Fitting a nanobody to ORF67

This site on ORF67 poses a problem of mixed chemistry. Acidic and basic side chains share the surface with aromatic rings and other greasy groups, so a binder has to cover nonpolar patches without stranding charges away from water. Here a script makes replacements in a 121-residue nanobody, and each mutant is compared with the parent, meaning the best design so far. All structures and binding effects are computed estimates that would need confirming by experiment.

The ORF67 sequence used: MGDFIYYDNEPNIGINVYFVWGHRFFKNWPELEQYLAIHYGADPYQLVEITNENYNELLLKGVFHAM

The starting nanobody: ELQLVESGGGLVQAGGSLTVSCAASGSISGLNIMGWSRQAPGKERELVAEIYRSGKAFYADTVKGRFTISRDNAKNTLYLQMNSLKPEDTAMYYCAARRVDPDTGIPDNYWGQGTQVTVSG

Predicted starting complex, target first:
């Protein structure tokens, strides 16, 4: 239950996050946490890290919103 | 507006190697993601490889181990080194980039016009 939210953390740069509504970039975790609080409130979601092992599956599912 | 121009495509025999390049009209150092996609006749466009600003790269399974994406920020150029080429790699190869607005975190997408790679044999 709840949305899956996929992310790629680039240390010292920021966080790429892929929502159902599109790709967003956050400079740091506090900014992402604030955004999630506004858009989800108490609604459930799951953060999932993008890895070499799951990348191709996510690509085929359209998670990255086709660049 | 950022422009991307691909080059380096051509005819190569199966088992051969080829490098395609993507020259940007401006600085690429701040671009969040750059990548290569390809489209063969009668098929849908598919992502081949992406490289993030940190240098982290991801590959489609169909090319993993054979292709290497890289970027040279000093030359504002993205590369795709293709080894062990197969006839099924024949396609138009497109360069793409995402620039993120630093204030909103919302990306803009940019595309090149493509360069043809044909693998015979």
């Amino acid at each position: 239950m709840g949305d899956f939210i996929y992310y790629d953390n680039e240390p010292n740069i920021g966080i790429n996050v892929y929502f159902v509504w599109g790709h967003r970039f956050f400079k740091n975790w506090p900014e992402l946490e604030q955004y999630l609080a506004i858009h989800y409130g108490a609604d459930p979601y799951q953060l999932v890290e993008i890895t070499n092992e799951n990348y191709n599956e996510l690509l085929l599912k359209g998670v990255f919103h086709a660049m | 507006e950022l422009q991307l121009v691909e080059s380096g495509g051509g005819l190569v025999q199966a088992g051969g190697s080829l490098t395609v390049s993507c020259a940007a009209s401006g600085s690429i150092s701040g671009l969040n993601i750059m990548g290569w996609s390809r489209q063969a006749p009668g098929k849908e466009r598919e992502l081949v490889a992406e490289i993030y600003r940190s240098g982290k790269a991801f590959y489609a399974d169909t090319v993993k181990g054979r292709f290497t994406i890289s970027r040279d920020n000093a030359k504002n150029t993205l590369y795709l080194q293709m080894n062990s080429l197969k006839p099924e790699d024949t396609a138009m190869y497109y360069c793409a980039a995402r620039r993120v607005d630093p204030d909103t975190g919302i990306p803009d997408n940019y595309w090149g016009q493509g360069t043809q790679v044909t693998v015979s044999g």

Numbering is sequential along each chain and follows no antibody scheme. Residues belong to the nanobody unless marked as the target's.

Q: Does F58→H undermine what the parent already does well?

A: Yes, predicted binding weakens, and the parent stays. In CDR2, the second of the nanobody's three binding loops, F58 lies against target I50, T51, N52 and Y55. Histidine gains a hydrogen bond to target D8 but keeps only the contact with target Y55, apparently a poor trade for broad packing.

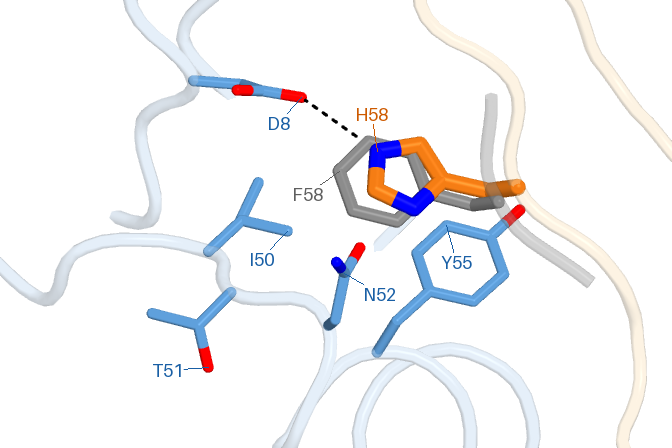
F58→H near target D8, I50, T51, N52 and Y55, with the old side chain gray, the new one orange and target residues blue. Here and below, any dashes link polar atoms that lie close in one sampled model; the discussion ignores those that don't recur across predictions.

Q: In what direction, if any, do L31→I and R98→T move binding?

A: Upward in the prediction, and this mutant becomes the parent. Position 31 in CDR1 makes no lasting target contact either way. In CDR3, R98 hydrogen-bonds to target H23 and the backbone of target F64 and H65, whereas threonine only grazes target H23. Elsewhere, N32 gains a hydrogen bond to target N16, and K56 a salt bridge to target E10. Confining a long, charged arginine may cost more than its bonds repay, though neither replacement is tested alone.

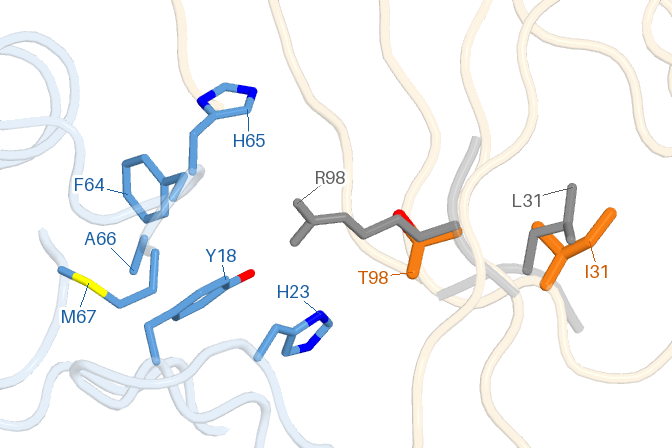
R98→T and L31→I, with target Y18, H23, F64, H65 and M67.

Q: Do E50→D and I106→W reduce the nanobody's affinity?

A: Yes, predicted affinity falls sharply, and both are dropped. In the parent, E50 in CDR2 hydrogen-bonds to target Y55, and I106 in CDR3 rests against target R24. The mutant cannot be placed reliably on the target, so contacts cannot tell us whether the shorter acid or the bulky ring is responsible.

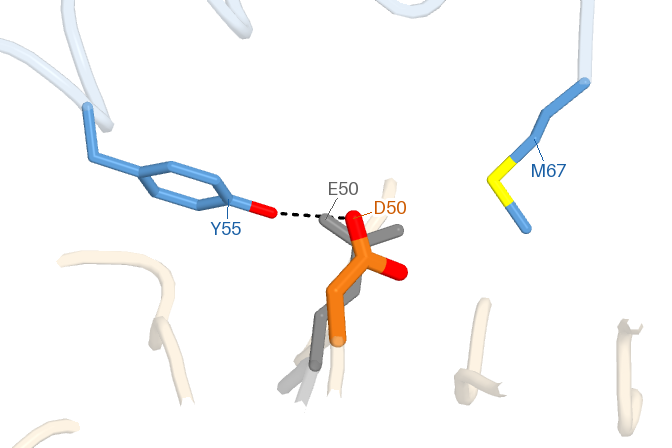
E50→D beside target Y55 and M67.

Q: Does I106→E weaken or strengthen the association?

A: It strengthens the modelled association and is carried forward. Isoleucine's packing against target R24 gives way to a salt bridge. Glutamate plausibly suits this spot because it complements the arginine's positive charge.

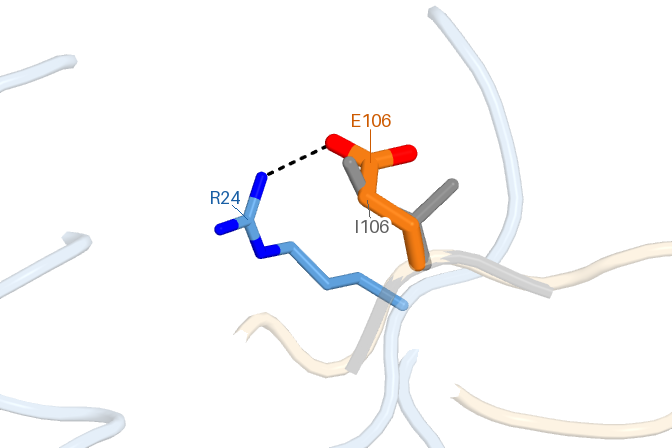
I106→E beside target R24.

Q: Is G105→E a good idea or a bad one for binding?

A: Neither, really. Predicted binding holds about steady, and glycine stays. G105 in CDR3 forms a backbone-to-backbone hydrogen bond with target F25. Glutamate loses that bond and brings its negative charge near target E31. Both look unfavorable, but new contacts from I33 to target N16 and H23 may compensate.

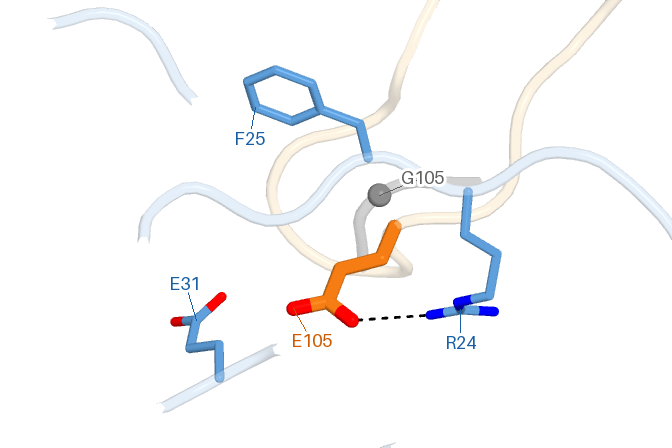
G105→E with target R24, F25 and E31.

Q: What is the expected affinity change for F58→V?

A: A large decrease, so phenylalanine stays. No dependable bound arrangement emerges for this mutant. Valine is hydrophobic but short and branched, and probably cannot span the surface from target I50 to Y55 that the flat ring covers.

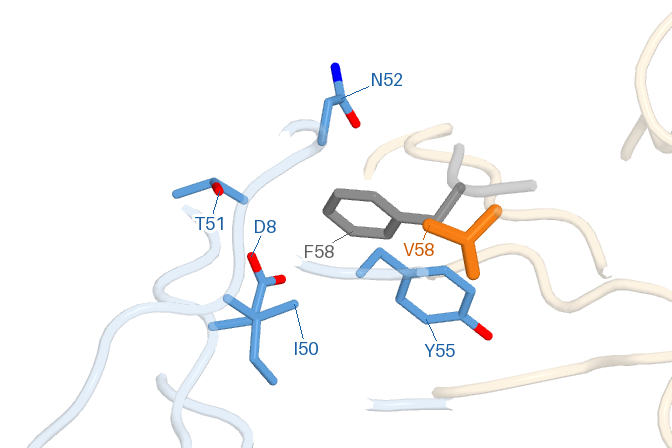
F58→V with target D8, I50, T51, N52 and Y55.

Q: Does P107→V undermine the parent's hold on the target?

A: No, it is predicted to build on it, and the mutant becomes the parent. Proline in this CDR3 position touches target H23, while valine reaches both target H23 and R24. R53 also gains contact with target F25, although the salt bridges from E106 to target R24 and from K56 to target E10 disappear. Removing proline's backbone constraint may let the loop settle into better packing.

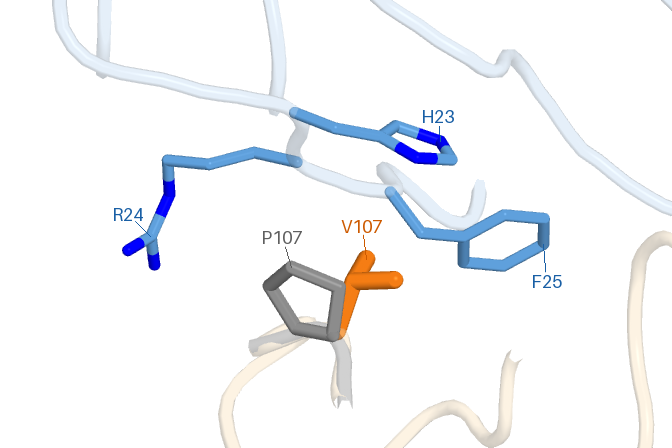
P107→V with target H23, R24 and F25.

Q: Which way, if any, does E50→D alone move binding?

A: Computed binding stays about where it is, and the parent keeps E50. Aspartate preserves the hydrogen bond to target Y55 and gives up contact with target M67 at little apparent cost. This points toward I106→W as the trouble in the earlier pair, though the parent has changed since then.

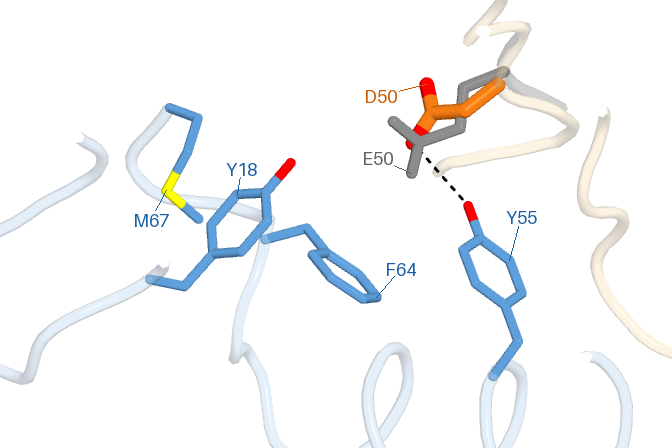
E50→D with target Y18, Y55, F64 and M67.

Q: Does R53→S reduce affinity for the target?

A: Yes, predicted affinity drops steeply, and arginine stays. Both residues hydrogen-bond to target E10 through the CDR2 backbone, but only arginine lies against target I13 and F25. Its long side chain seems to serve as a packing surface, and a new contact between P102 and target F25 does not make up the loss.

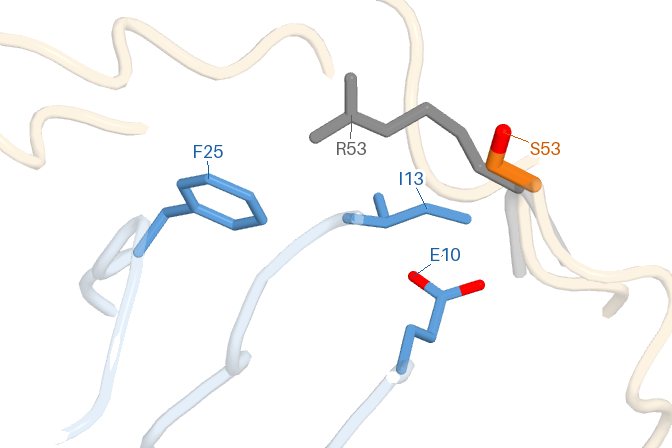
R53→S with target E10, I13 and F25.

Q: Do A57→H and F58→I weaken or strengthen the association?

A: They greatly weaken the predicted association, and neither is kept. In the parent, A57 only brushes target N52, while neighboring F58 packs broadly. The mutant has no trustworthy bound structure. Losing the ring is the likely problem, given the valine result, but the added histidine could contribute.

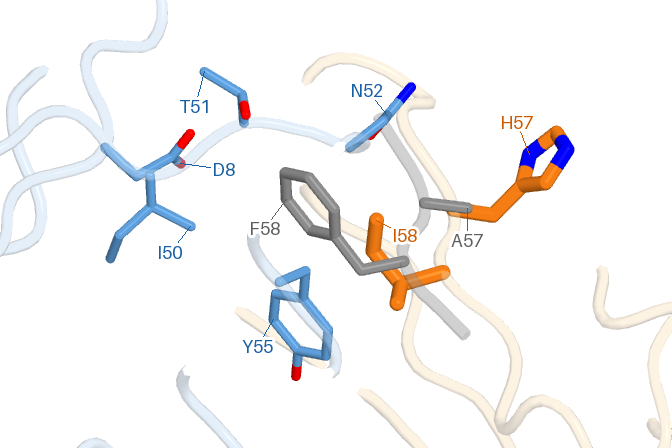
F58→I and A57→H with target D8, I50, T51, N52 and Y55.

Q: How about E50→L with Y52→G: good idea or bad?

A: Good idea. Predicted affinity rises, and this is the new parent. Leucine gives up the hydrogen bond to target Y55 and nestles against target Y55, F64 and M67, a largely nonpolar patch that should suit it better than an acid.

Glycine sheds the tyrosine's packing against target D8, E10 and N16 and its hydrogen bond to target Y18. Meanwhile, framework residue R45 gains hydrogen bonds to the backbone of target H65 and M67. Removing the ring may let the nanobody reseat itself, but the credit belongs to the pair.

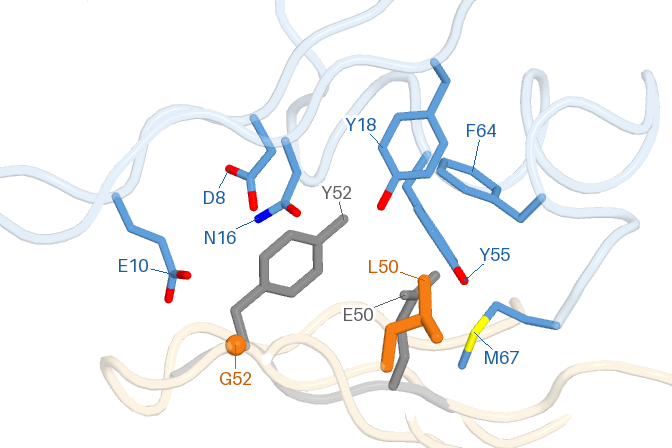
E50→L and Y52→G with target D8, E10, N16, Y18, Y55, F64 and M67.

Q: What affinity change is expected from G52→H with P102→W?

A: A large decrease, so the parent stands. Histidine hydrogen-bonds to target D8 and presses against target D8 and E10. In CDR3, P102 scarcely reaches target K27, while tryptophan rests on target F25. However, L50 loses contact with target F64 and M67, suggesting that the added bulk shifts the nanobody off that patch.

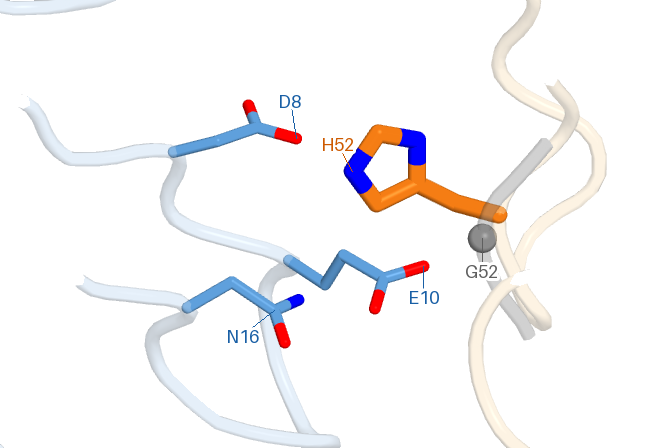
G52→H with target D8, E10 and N16.

Q: Do F58→D and T98→Q undermine what the parent does well?

A: Yes, severely in the prediction, and both are discarded. The parent's F58 now also touches target D8, while T98 only skims target H23 and M67. The mutant's placement is too uncertain to read contacts from. Aspartate removes the ring and could repel target D8, though glutamine's share of the loss is unknown.

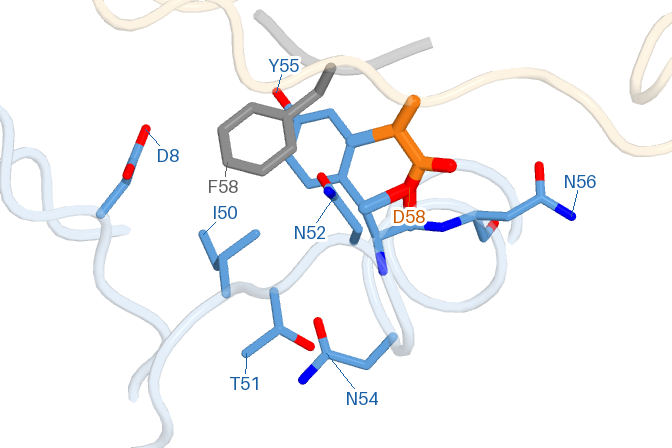
F58→D with target D8, I50, N52, Y55 and their neighbors.

Q: In what direction, if any, does E106→D move binding?

A: In no clear direction, as computed, so E106 stays. Glutamate has only a glancing contact with target R24 in this parent, and aspartate restores a salt bridge. That this brings no clear gain suggests a nearby negative charge may be enough.

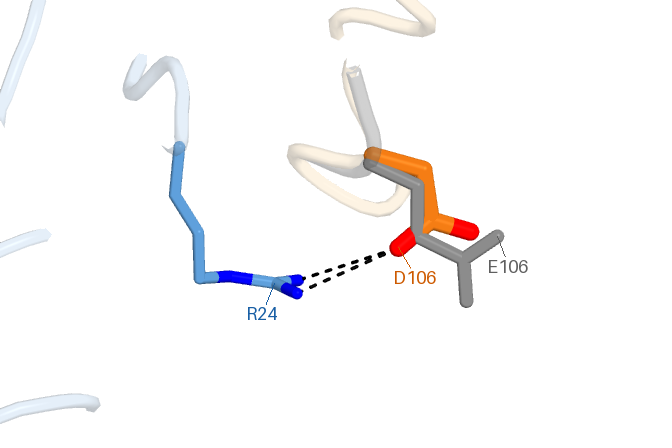
E106→D beside target R24.

Q: Do L50→E and P102→L reduce affinity?

A: Yes, predicted affinity falls a long way, and the parent is kept. Glutamate regains its hydrogen bond to target Y55 but loses leucine's packing against target Y55 and F64, and R45 loses its bonds to the target backbone. L102 finds no lasting partner. This fits a preference for leucine at position 50, without isolating it.

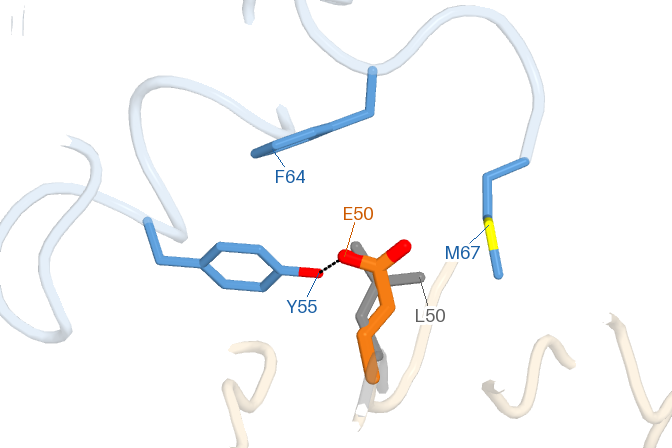
L50→E with target Y55, F64 and M67.

Q: Does F58→Y weaken or strengthen the association?

A: Neither, to any clear degree in the prediction, and F58 remains. Tyrosine preserves the ring's packing and adds hydrogen bonds to target D8 and the backbone of target I50. Those bonds may simply repay the cost of taking the hydroxyl out of water.

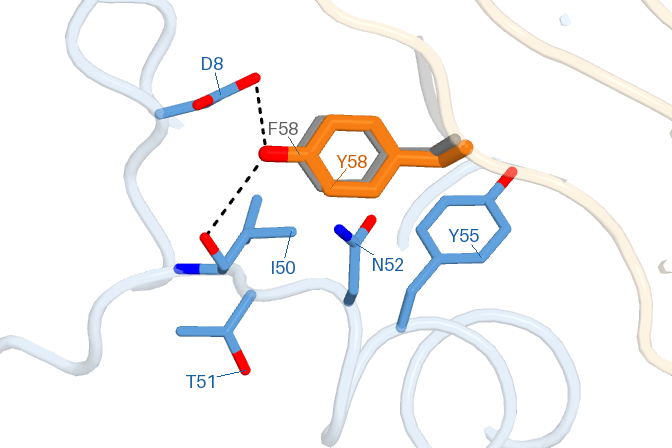
F58→Y with target D8, I50, T51, N52 and Y55.

The best design overall carries L31→I, E50→L, Y52→G, R98→T, I106→E and P107→V. It is predicted to bind far better than the starting nanobody, and its interface is modelled with confidence.

Its sequence: ELQLVESGGGLVQAGGSLTVSCAASGSISGINIMGWSRQAPGKERELVALIGRSGKAFYADTVKGRFTISRDNAKNTLYLQMNSLKPEDTAMYYCAATRVDPDTGEVDNYWGQGTQVTVSG

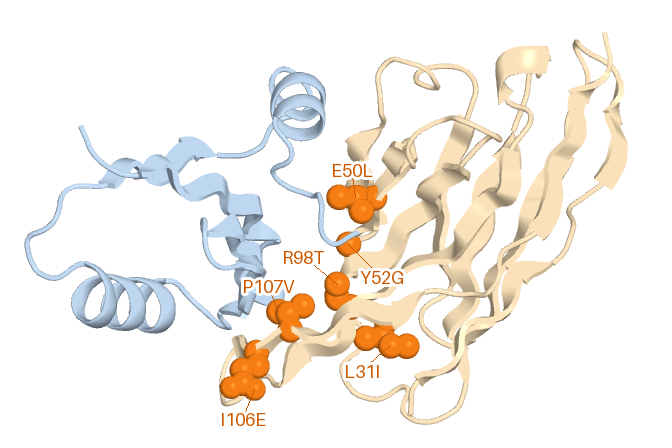
The final complex, with the target pale blue, the nanobody pale orange and side chains that differ from the start as orange spheres.

Against ORF67, the predictions favor well-fitted packing over extra hydrogen bonds. Position 58 needs a six-membered aromatic ring, phenylalanine or tyrosine, across target I50, T51, N52 and Y55. Position 53 does much better with long arginine, which reaches target I13, than with serine. Leucine at 50, paired with glycine at 52, covers target Y55, F64 and M67, with framework L47, W111 and R45 in support. In CDR3, the favored choices are valine at 107 against target H23 and R24, either acid at 106 near target R24, and threonine at 98, introduced together with isoleucine at 31.

The predictions argue against histidine or a nonaromatic residue at 58, a short side chain at 53, and added bulk at 52 and 102 together. A new polar contact is best judged by what happens to the packing around it.